Student: An arginine in a target loop, just past a helix, is surrounded by acidic and aromatic side chains from our minibinder. The target is a family 5 extracellular solute-binding protein from Aurantimonadaceae, or possibly one domain of it.

Target: MVLATVALAGCRTDAAPLAVPVGPAPNAAEVRYIRDTGAAIYRRQGFERTRGFVFAEPGRGFAVCLRAPLRDGRLDHTLLILQRRIEGAVSQVEDDATILRAAADVGPCRNRSDWVPA

Starting binder: GKLIIEFDLKKKKIVKAEDPNEKVLEIISKEDEFGDYTYYDHFIFLKDKNGKPKKKELIFKFDKKTDKLVRIIGEGFSSNVIVNIDGKIYIYDR

Predicted complex (target, then binder):
Amino acid sequence: MVLATVALAGCRTDAAPLAVPVGPAPNAAEVRYIRDTGAAIYRRQGFERTRGFVFAEPGRGFAVCLRAPLRDGRLDHTLLILQRRIEGAVSQVEDDATILRAAADVGPCRNRSDWVPA
Amino acid sequence: GKLIIEFDLKKKKIVKAEDPNEKVLEIISKEDEFGDYTYYDHFIFLKDKNGKPKKKELIFKFDKKTDKLVRIIGEGFSSNVIVNIDGKIYIYDR
């Protein structure tokens, strides 16, 4: 009985693309791109990102959230949607991302527990 | 009809912003420095054809040392075509 349980868990490795509700994580190139984008938006260090994509689907894009404290101490959220996955160096002049910061647009960023340093 | 932006690389300013269907009311620009870069922020205020106000933002990131444009970041833009012709950057929001 114990072996059957262990074998099932072993066969569904987390390296297999996270289940539909949990998308993959940004790769190293994407983390650099996200960090650079957040620095341009917030003009500071110490902002956070979601560990994984908050959604990741063809046609919808590959999104992370950013957050940073405002001067009054409230948290600002940014939804950053990559149009495609990034594998290597990206021209910083070309626009490969959609950036949304309005309260109506950042719903996926609220009430999350998966914040990490960007 | 989509917003067309002309940015002058030498002046570090948007010099033209037109949309056939939306009225561009005002562009406010500011300069900010962070790290090795200078950021030229442009806040573009518009009214849609129903008279509702809207805002878009473009950030032009320049390397301080080389004075070269290294990144354009757009808030409120869904898809862009960017063309560099003779010291000017043209941005078309599709």

Tutor: That is the target's Arg43. Binder residues Asp32 and Asp41 form salt bridges with it, while Phe34 and Tyr39 lie against it. The binder's sixth strand also meets the target, around Gln92 and Ile99. Every structure and binding effect we discuss is inferred by computation, not observed.

Student: Each candidate edits the binder and is compared with the reference, the best design so far. What does Asp41Glu + Lys61Asn do?

Tutor: Computed binding goes down. Glu41 still pairs with target Arg43, but Asn61, on the fifth strand, gives up lysine's salt bridge to target Asp36. The binder shifts, and its Arg71 loses hydrogen bonds to target Tyr33 and Thr37. Either edit could be responsible.

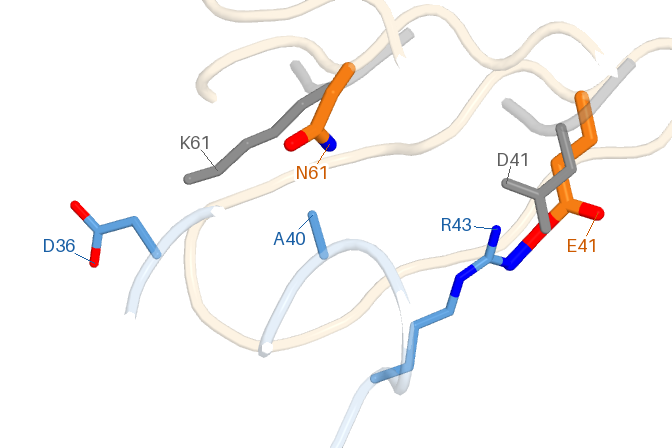
Asp41Glu + Lys61Asn near target Asp36, Ala40 and Arg43, with old side chains gray, new ones orange and target residues blue. These views use one predicted model apiece and draw its polar contacts as dashes; some don't hold up in repeat predictions, and the text doesn't count them.

Student: What about Phe34Thr, on the third strand?

Tutor: It lowers computed binding. Phenylalanine rests against target Arg43 and Arg44, whereas threonine only grazes Arg43. A broad ring probably covers those long side chains better.

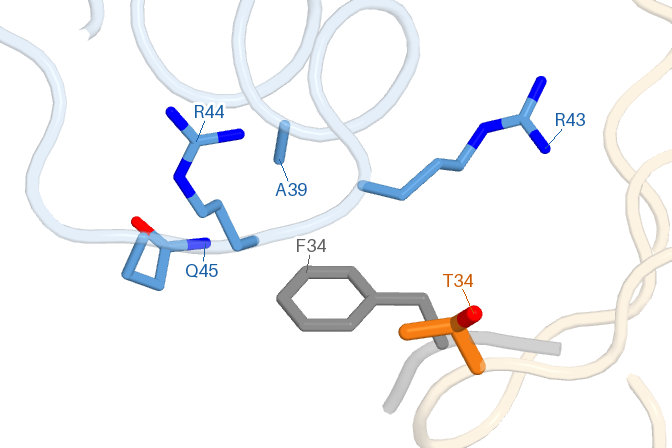
Phe34Thr beside target Arg43 and Arg44.

Student: And Ile72Ser, on the sixth strand?

Tutor: Computed binding holds about level. Isoleucine's backbone hydrogen bond to target Gln92 gives way to a faint contact with target Asp95, apparently at little cost. The reference stays.

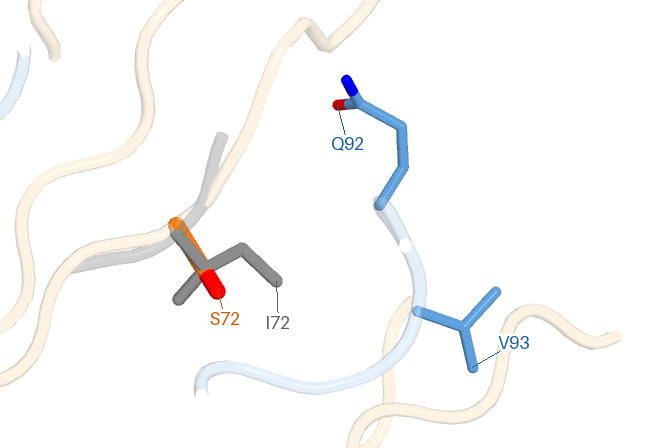
Ile72Ser near target Gln92 and Val93.

Student: How does Asp32Ser + Phe34Gln fare?

Tutor: Computed binding goes down sharply, and the binder can no longer be placed reliably. The edits remove both an acid and a ring from beside target Arg43, which may undermine that patch, but their shares are unknown.

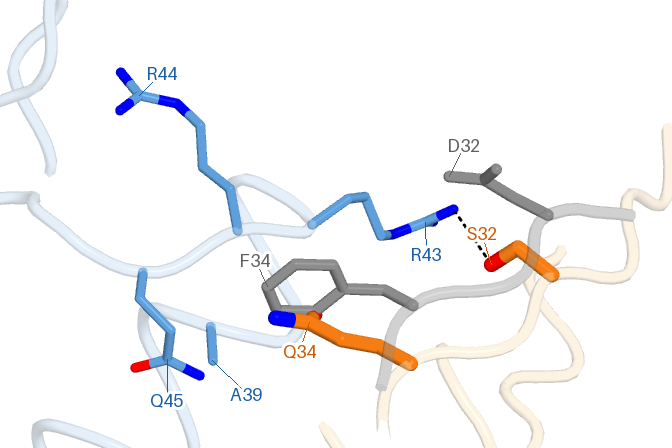
Asp32Ser + Phe34Gln with target Arg43 and Arg44.

Student: Take Lys61Glu + Glu75Pro.

Tutor: Down goes computed binding. Glu61 replaces the partner of target Asp36 with a like charge and makes no lasting contact. Pro75 gives up the contact with target Arg101, and proline generally suits strands poorly. The binder moves, again breaking Arg71's hydrogen bonds, though neither edit is isolated.

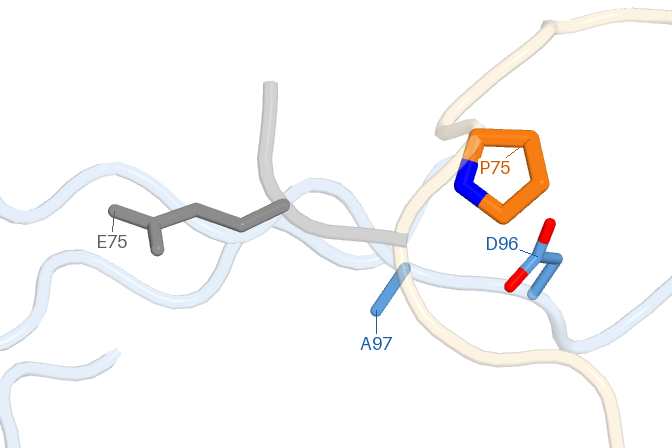
Glu75Pro near target Asp96 and Ala97, with the old binder laid onto the new pose.

Student: What happens with Gly76Gln, in the loop after the sixth strand?

Tutor: Computed binding goes up, making this the reference. Glycine merely brushes target Ile99. Glutamine pairs with it backbone to backbone, leans on target Leu100, and hydrogen-bonds to target Asp105 and the backbone of Arg101 and Ala102. A long polar side chain seems to reach groups that glycine leaves unused.

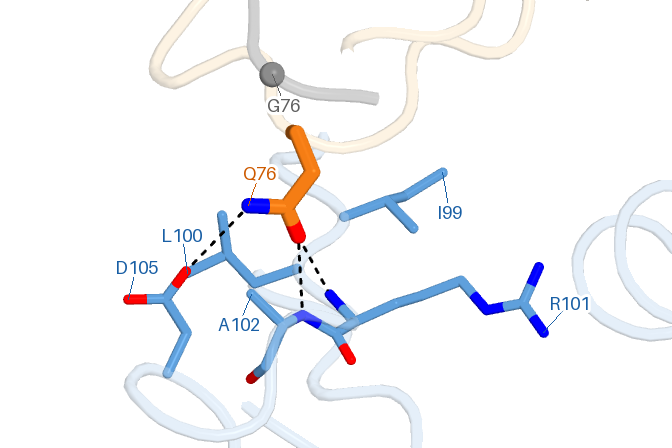
Gly76Gln with target Ile99, Leu100, Arg101, Ala102 and Asp105.

Student: And Asp41Glu alone, on the fourth strand?

Tutor: Computed binding drops. The salt bridge to target Arg43 survives, but the binder shifts, losing Gln76's backbone bond to target Ile99 and Glu75's salt bridge to target Arg101. Maintaining the pair with a longer acid may displace the rest of the interface.

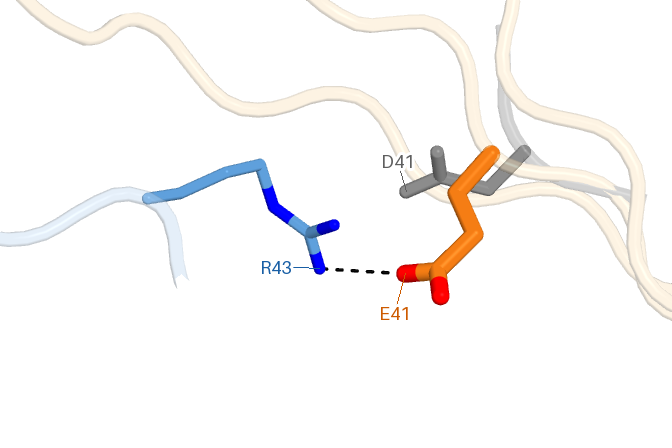
Asp41Glu beside target Arg43.

Student: What does Arg71Leu do on the sixth strand?

Tutor: It takes computed binding down. Arginine hydrogen-bonds to target Tyr33 and Thr37 and lies along them and Gln92. Leucine just rests on target Asp36, and its lack of polar groups probably hurts against this helix.

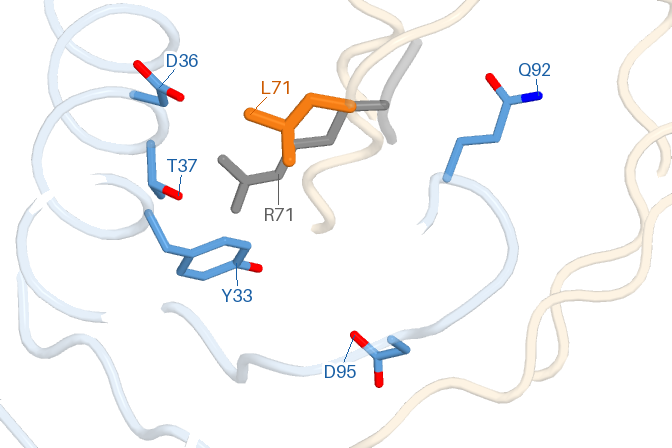
Arg71Leu among target Tyr33, Asp36, Thr37 and Gln92.

Student: How about Gly74Lys, farther along that strand?

Tutor: Computed binding rises, so the edit joins the reference. Where glycine hardly meets the target, lysine hydrogen-bonds to the backbone of its Asp95. Binder Arg71 gains a salt bridge to that same aspartate, so the benefit may extend beyond the lysine.

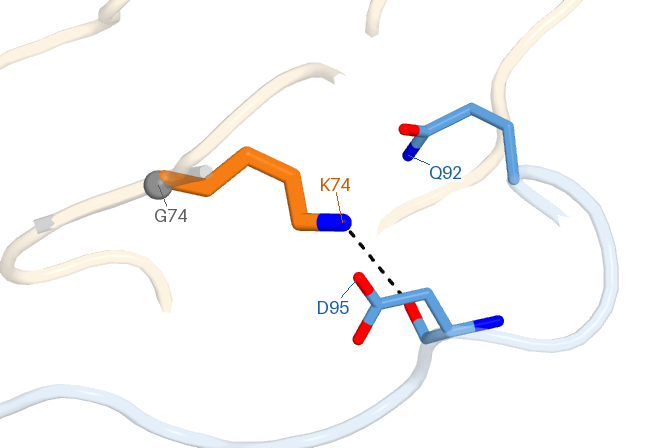
Gly74Lys near target Gln92 and Asp95.

Student: Then what about Lys74Asn?

Tutor: That brings a steep fall in computed binding. Asparagine only skims target Asp95, and both the backbone hydrogen bond and binder Arg71's salt bridge there disappear. Lysine's reach or charge seems to matter.

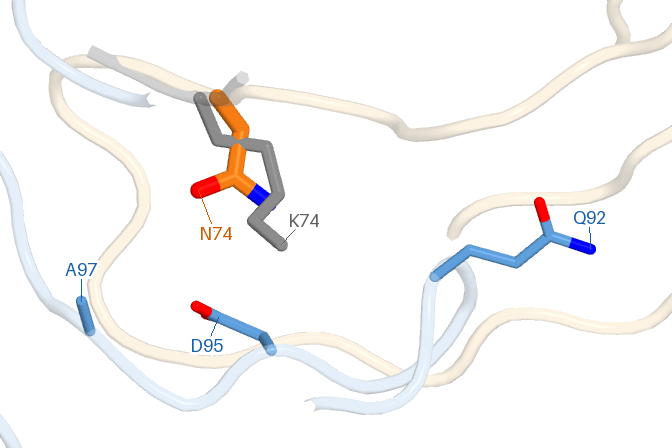
Lys74Asn near target Gln92, Asp95 and Ala97.

Student: What comes of Phe43Lys + Glu75Ile?

Tutor: Computed binding goes up, and both edits enter the reference. Ile75 gives up a salt bridge to target Arg101 but still lies against it and Ile99, and adds target Ile41. Binder position 43, previously without lasting contact, now puts a positive charge near target Arg43. Better hydrophobic contact is a plausible cause, but neither edit is tested alone.

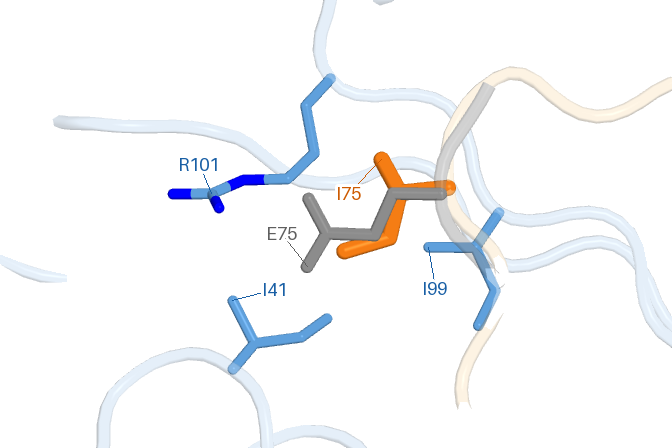
Glu75Ile among target Ile41, Ile99 and Arg101.

Student: And Ile72Met?

Tutor: Computed binding hardly moves. In this reference, isoleucine touches target Val93 and shares a backbone hydrogen bond with it, while methionine keeps only light contact. As with serine, the position seems tolerant.

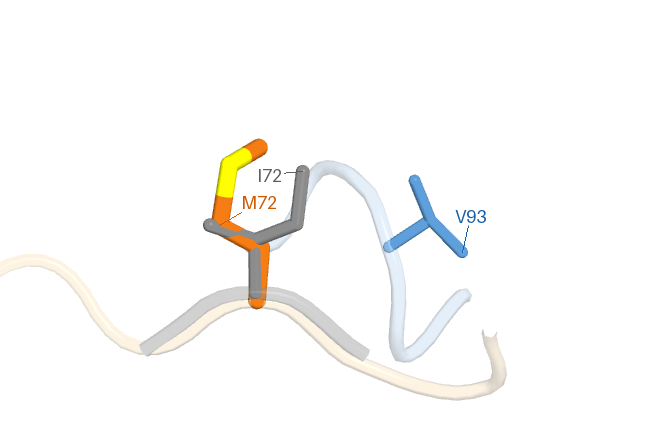
Ile72Met beside target Val93.

Student: What does Glu57Arg do on the fifth strand?

Tutor: It leaves computed binding about the same. The salt bridge to target Arg101 is lost, and the new arginine sits near the like charges of target Arg43 and Arg101. A new hydrogen bond to the backbone of target Ile41 may compensate.

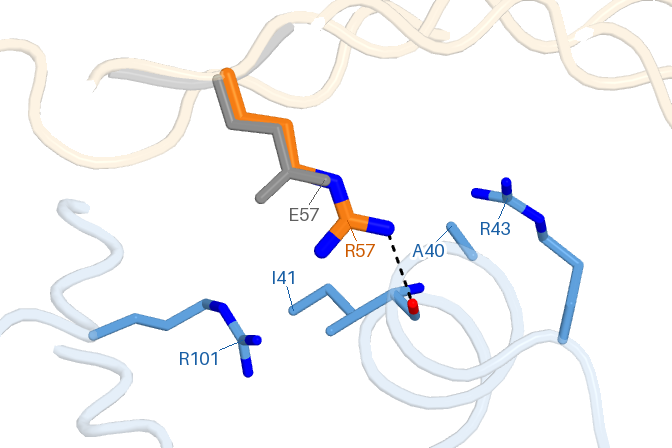
Glu57Arg near target Ile41, Arg43 and Arg101.

Student: How does Arg71Leu fare in the current reference?

Tutor: Computed binding goes down again. Here arginine forms salt bridges to target Asp36 and Asp95, besides its hydrogen bonds to target Tyr33 and Thr37. Leucine can supply none of these, and extra contact from binder Ile73 apparently fails to replace them.

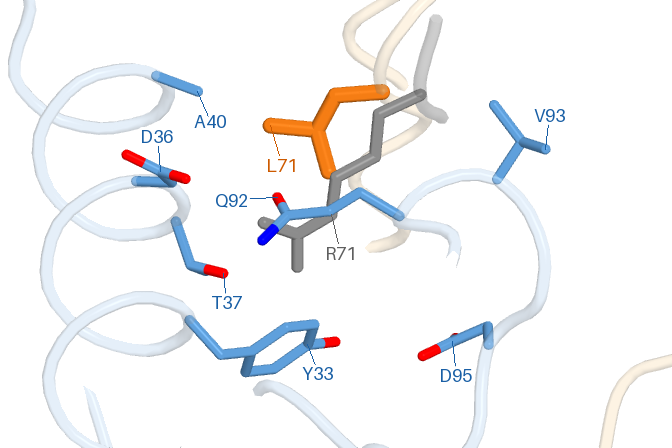
Arg71Leu with target Tyr33, Asp36, Thr37 and Asp95.

Student: What about Asp41Trp?

Tutor: Computed binding is essentially unchanged, so aspartate stays. Tryptophan loses the salt bridge but still lies against target Arg43, and binder Ile59 and Ile72 gain contacts. Aromatic rings often suit arginine, which may explain the even trade. Given the glutamate result, charge alone does not decide this position.

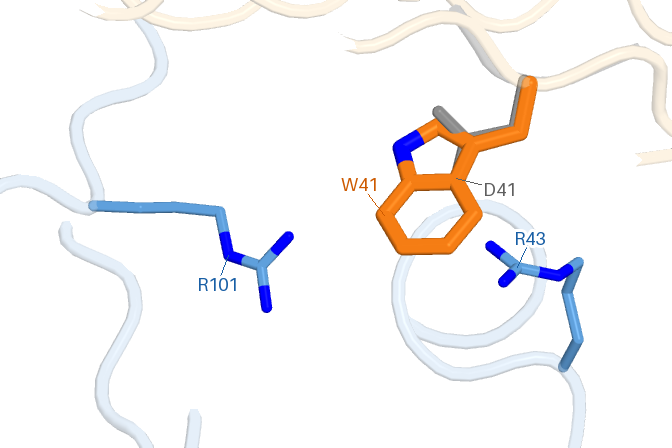
Asp41Trp near target Arg43 and Arg101.

Student: Consider Phe34Tyr + Ile75Gly.

Tutor: Computed binding falls a long way. Tyr34 stays against target Arg43 and Arg44 and hydrogen-bonds to the backbone of target Gln45. Gly75 gives up target Ile41 and Arg101 and scarcely reaches Ile99. Emptying that hydrophobic patch looks the likelier cause, though the pairing prevents a firm assignment.

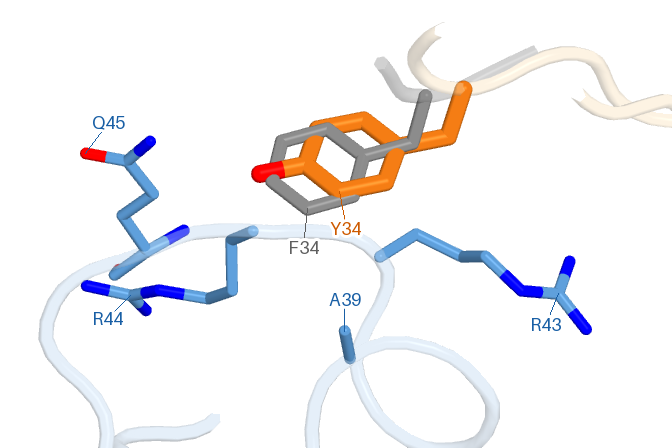
Phe34Tyr beside target Ala39, Arg43, Arg44 and Gln45.

Student: And Phe34His?

Tutor: There is little change in computed binding, and the reference stands. Histidine loses phenylalanine's contacts with target Ala39 and Gln45 but keeps Arg43 and Arg44. Set beside threonine, this suggests that a flat ring against the arginines is what counts.

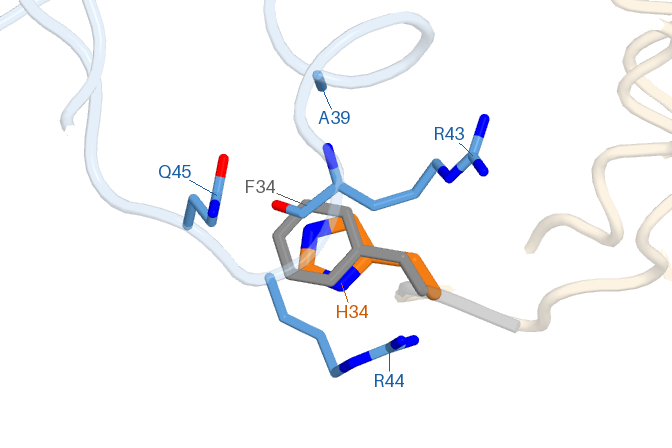
Phe34His beside target Ala39, Arg43, Arg44 and Gln45.

Student: What does Phe34Leu + Glu57Pro do?

Tutor: It sends computed binding far down. Leu34 leaves target Arg43 and Arg44 and lies against Arg35 and Ala39, while Pro57 loses the salt bridge to target Arg101. The whole binder shifts. Since Glu57Arg loses that bridge at little cost, the missing ring or a proline-distorted strand is more suspect.

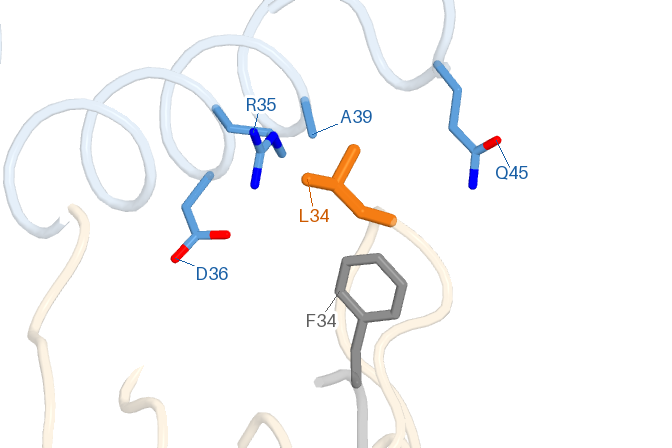
Phe34Leu near target Arg35, Ala39 and Gln45, with the old binder laid onto the new pose.

Student: How about Gln76Glu?

Tutor: Computed binding stays roughly where it is. Glutamate keeps the bonds to the backbone of target Ile99, Arg101 and Ala102, but replaces the hydrogen bond to target Asp105 with a nearby like charge. The backbone contacts therefore seem the more important ones.

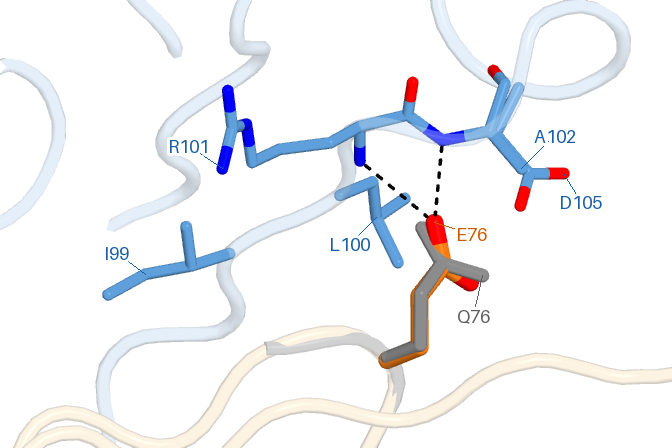
Gln76Glu with target Ile99, Arg101, Ala102 and Asp105.

Student: Which design is best overall?

Tutor: The one carrying Phe43Lys + Gly74Lys + Glu75Ile + Gly76Gln. Its computed binding is far above the start's, and its interface is predicted with confidence.

Final binder: GKLIIEFDLKKKKIVKAEDPNEKVLEIISKEDEFGDYTYYDHKIFLKDKNGKPKKKELIFKFDKKTDKLVRIIKIQFSSNVIVNIDGKIYIYDR

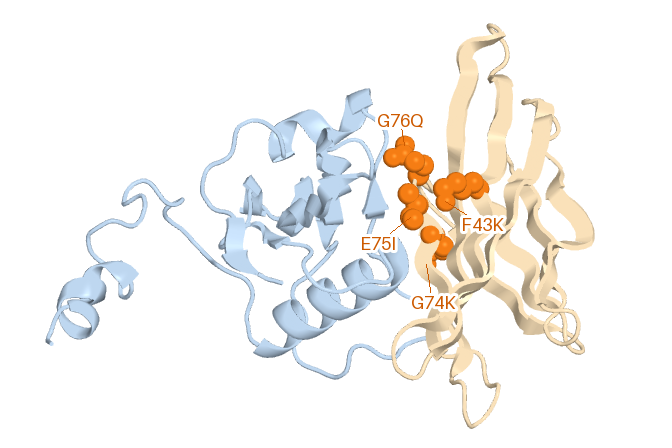
The final complex, with the target pale blue, the binder pale orange and side chains that differ from the start as orange spheres.

Student: So what does this target want from a binder?

Tutor: The predictions favor a well-filled sixth strand and the loop after it. That means arginine at 71 for the target's polar helix face and Asp95, lysine at 74 for the Asp95 backbone, and glutamine or glutamate at 76 for the target backbone from Ile99 to Ala102. Isoleucine at 75 appears to suit target Ile41 and Ile99, though that evidence comes from paired edits.

Around target Arg43, they favor phenylalanine or histidine at binder position 34 and aspartate or tryptophan at 41. Binder Asp32 and Lys61 make salt bridges that look worth keeping, but neither is changed alone. Position 72 tolerates serine or methionine, and 57 accepts arginine.

The predictions disfavor threonine at 34, glutamate at 41, leucine at 71 and asparagine at 74. Less certainly, they argue against proline in the contacting strands and glycine at 75.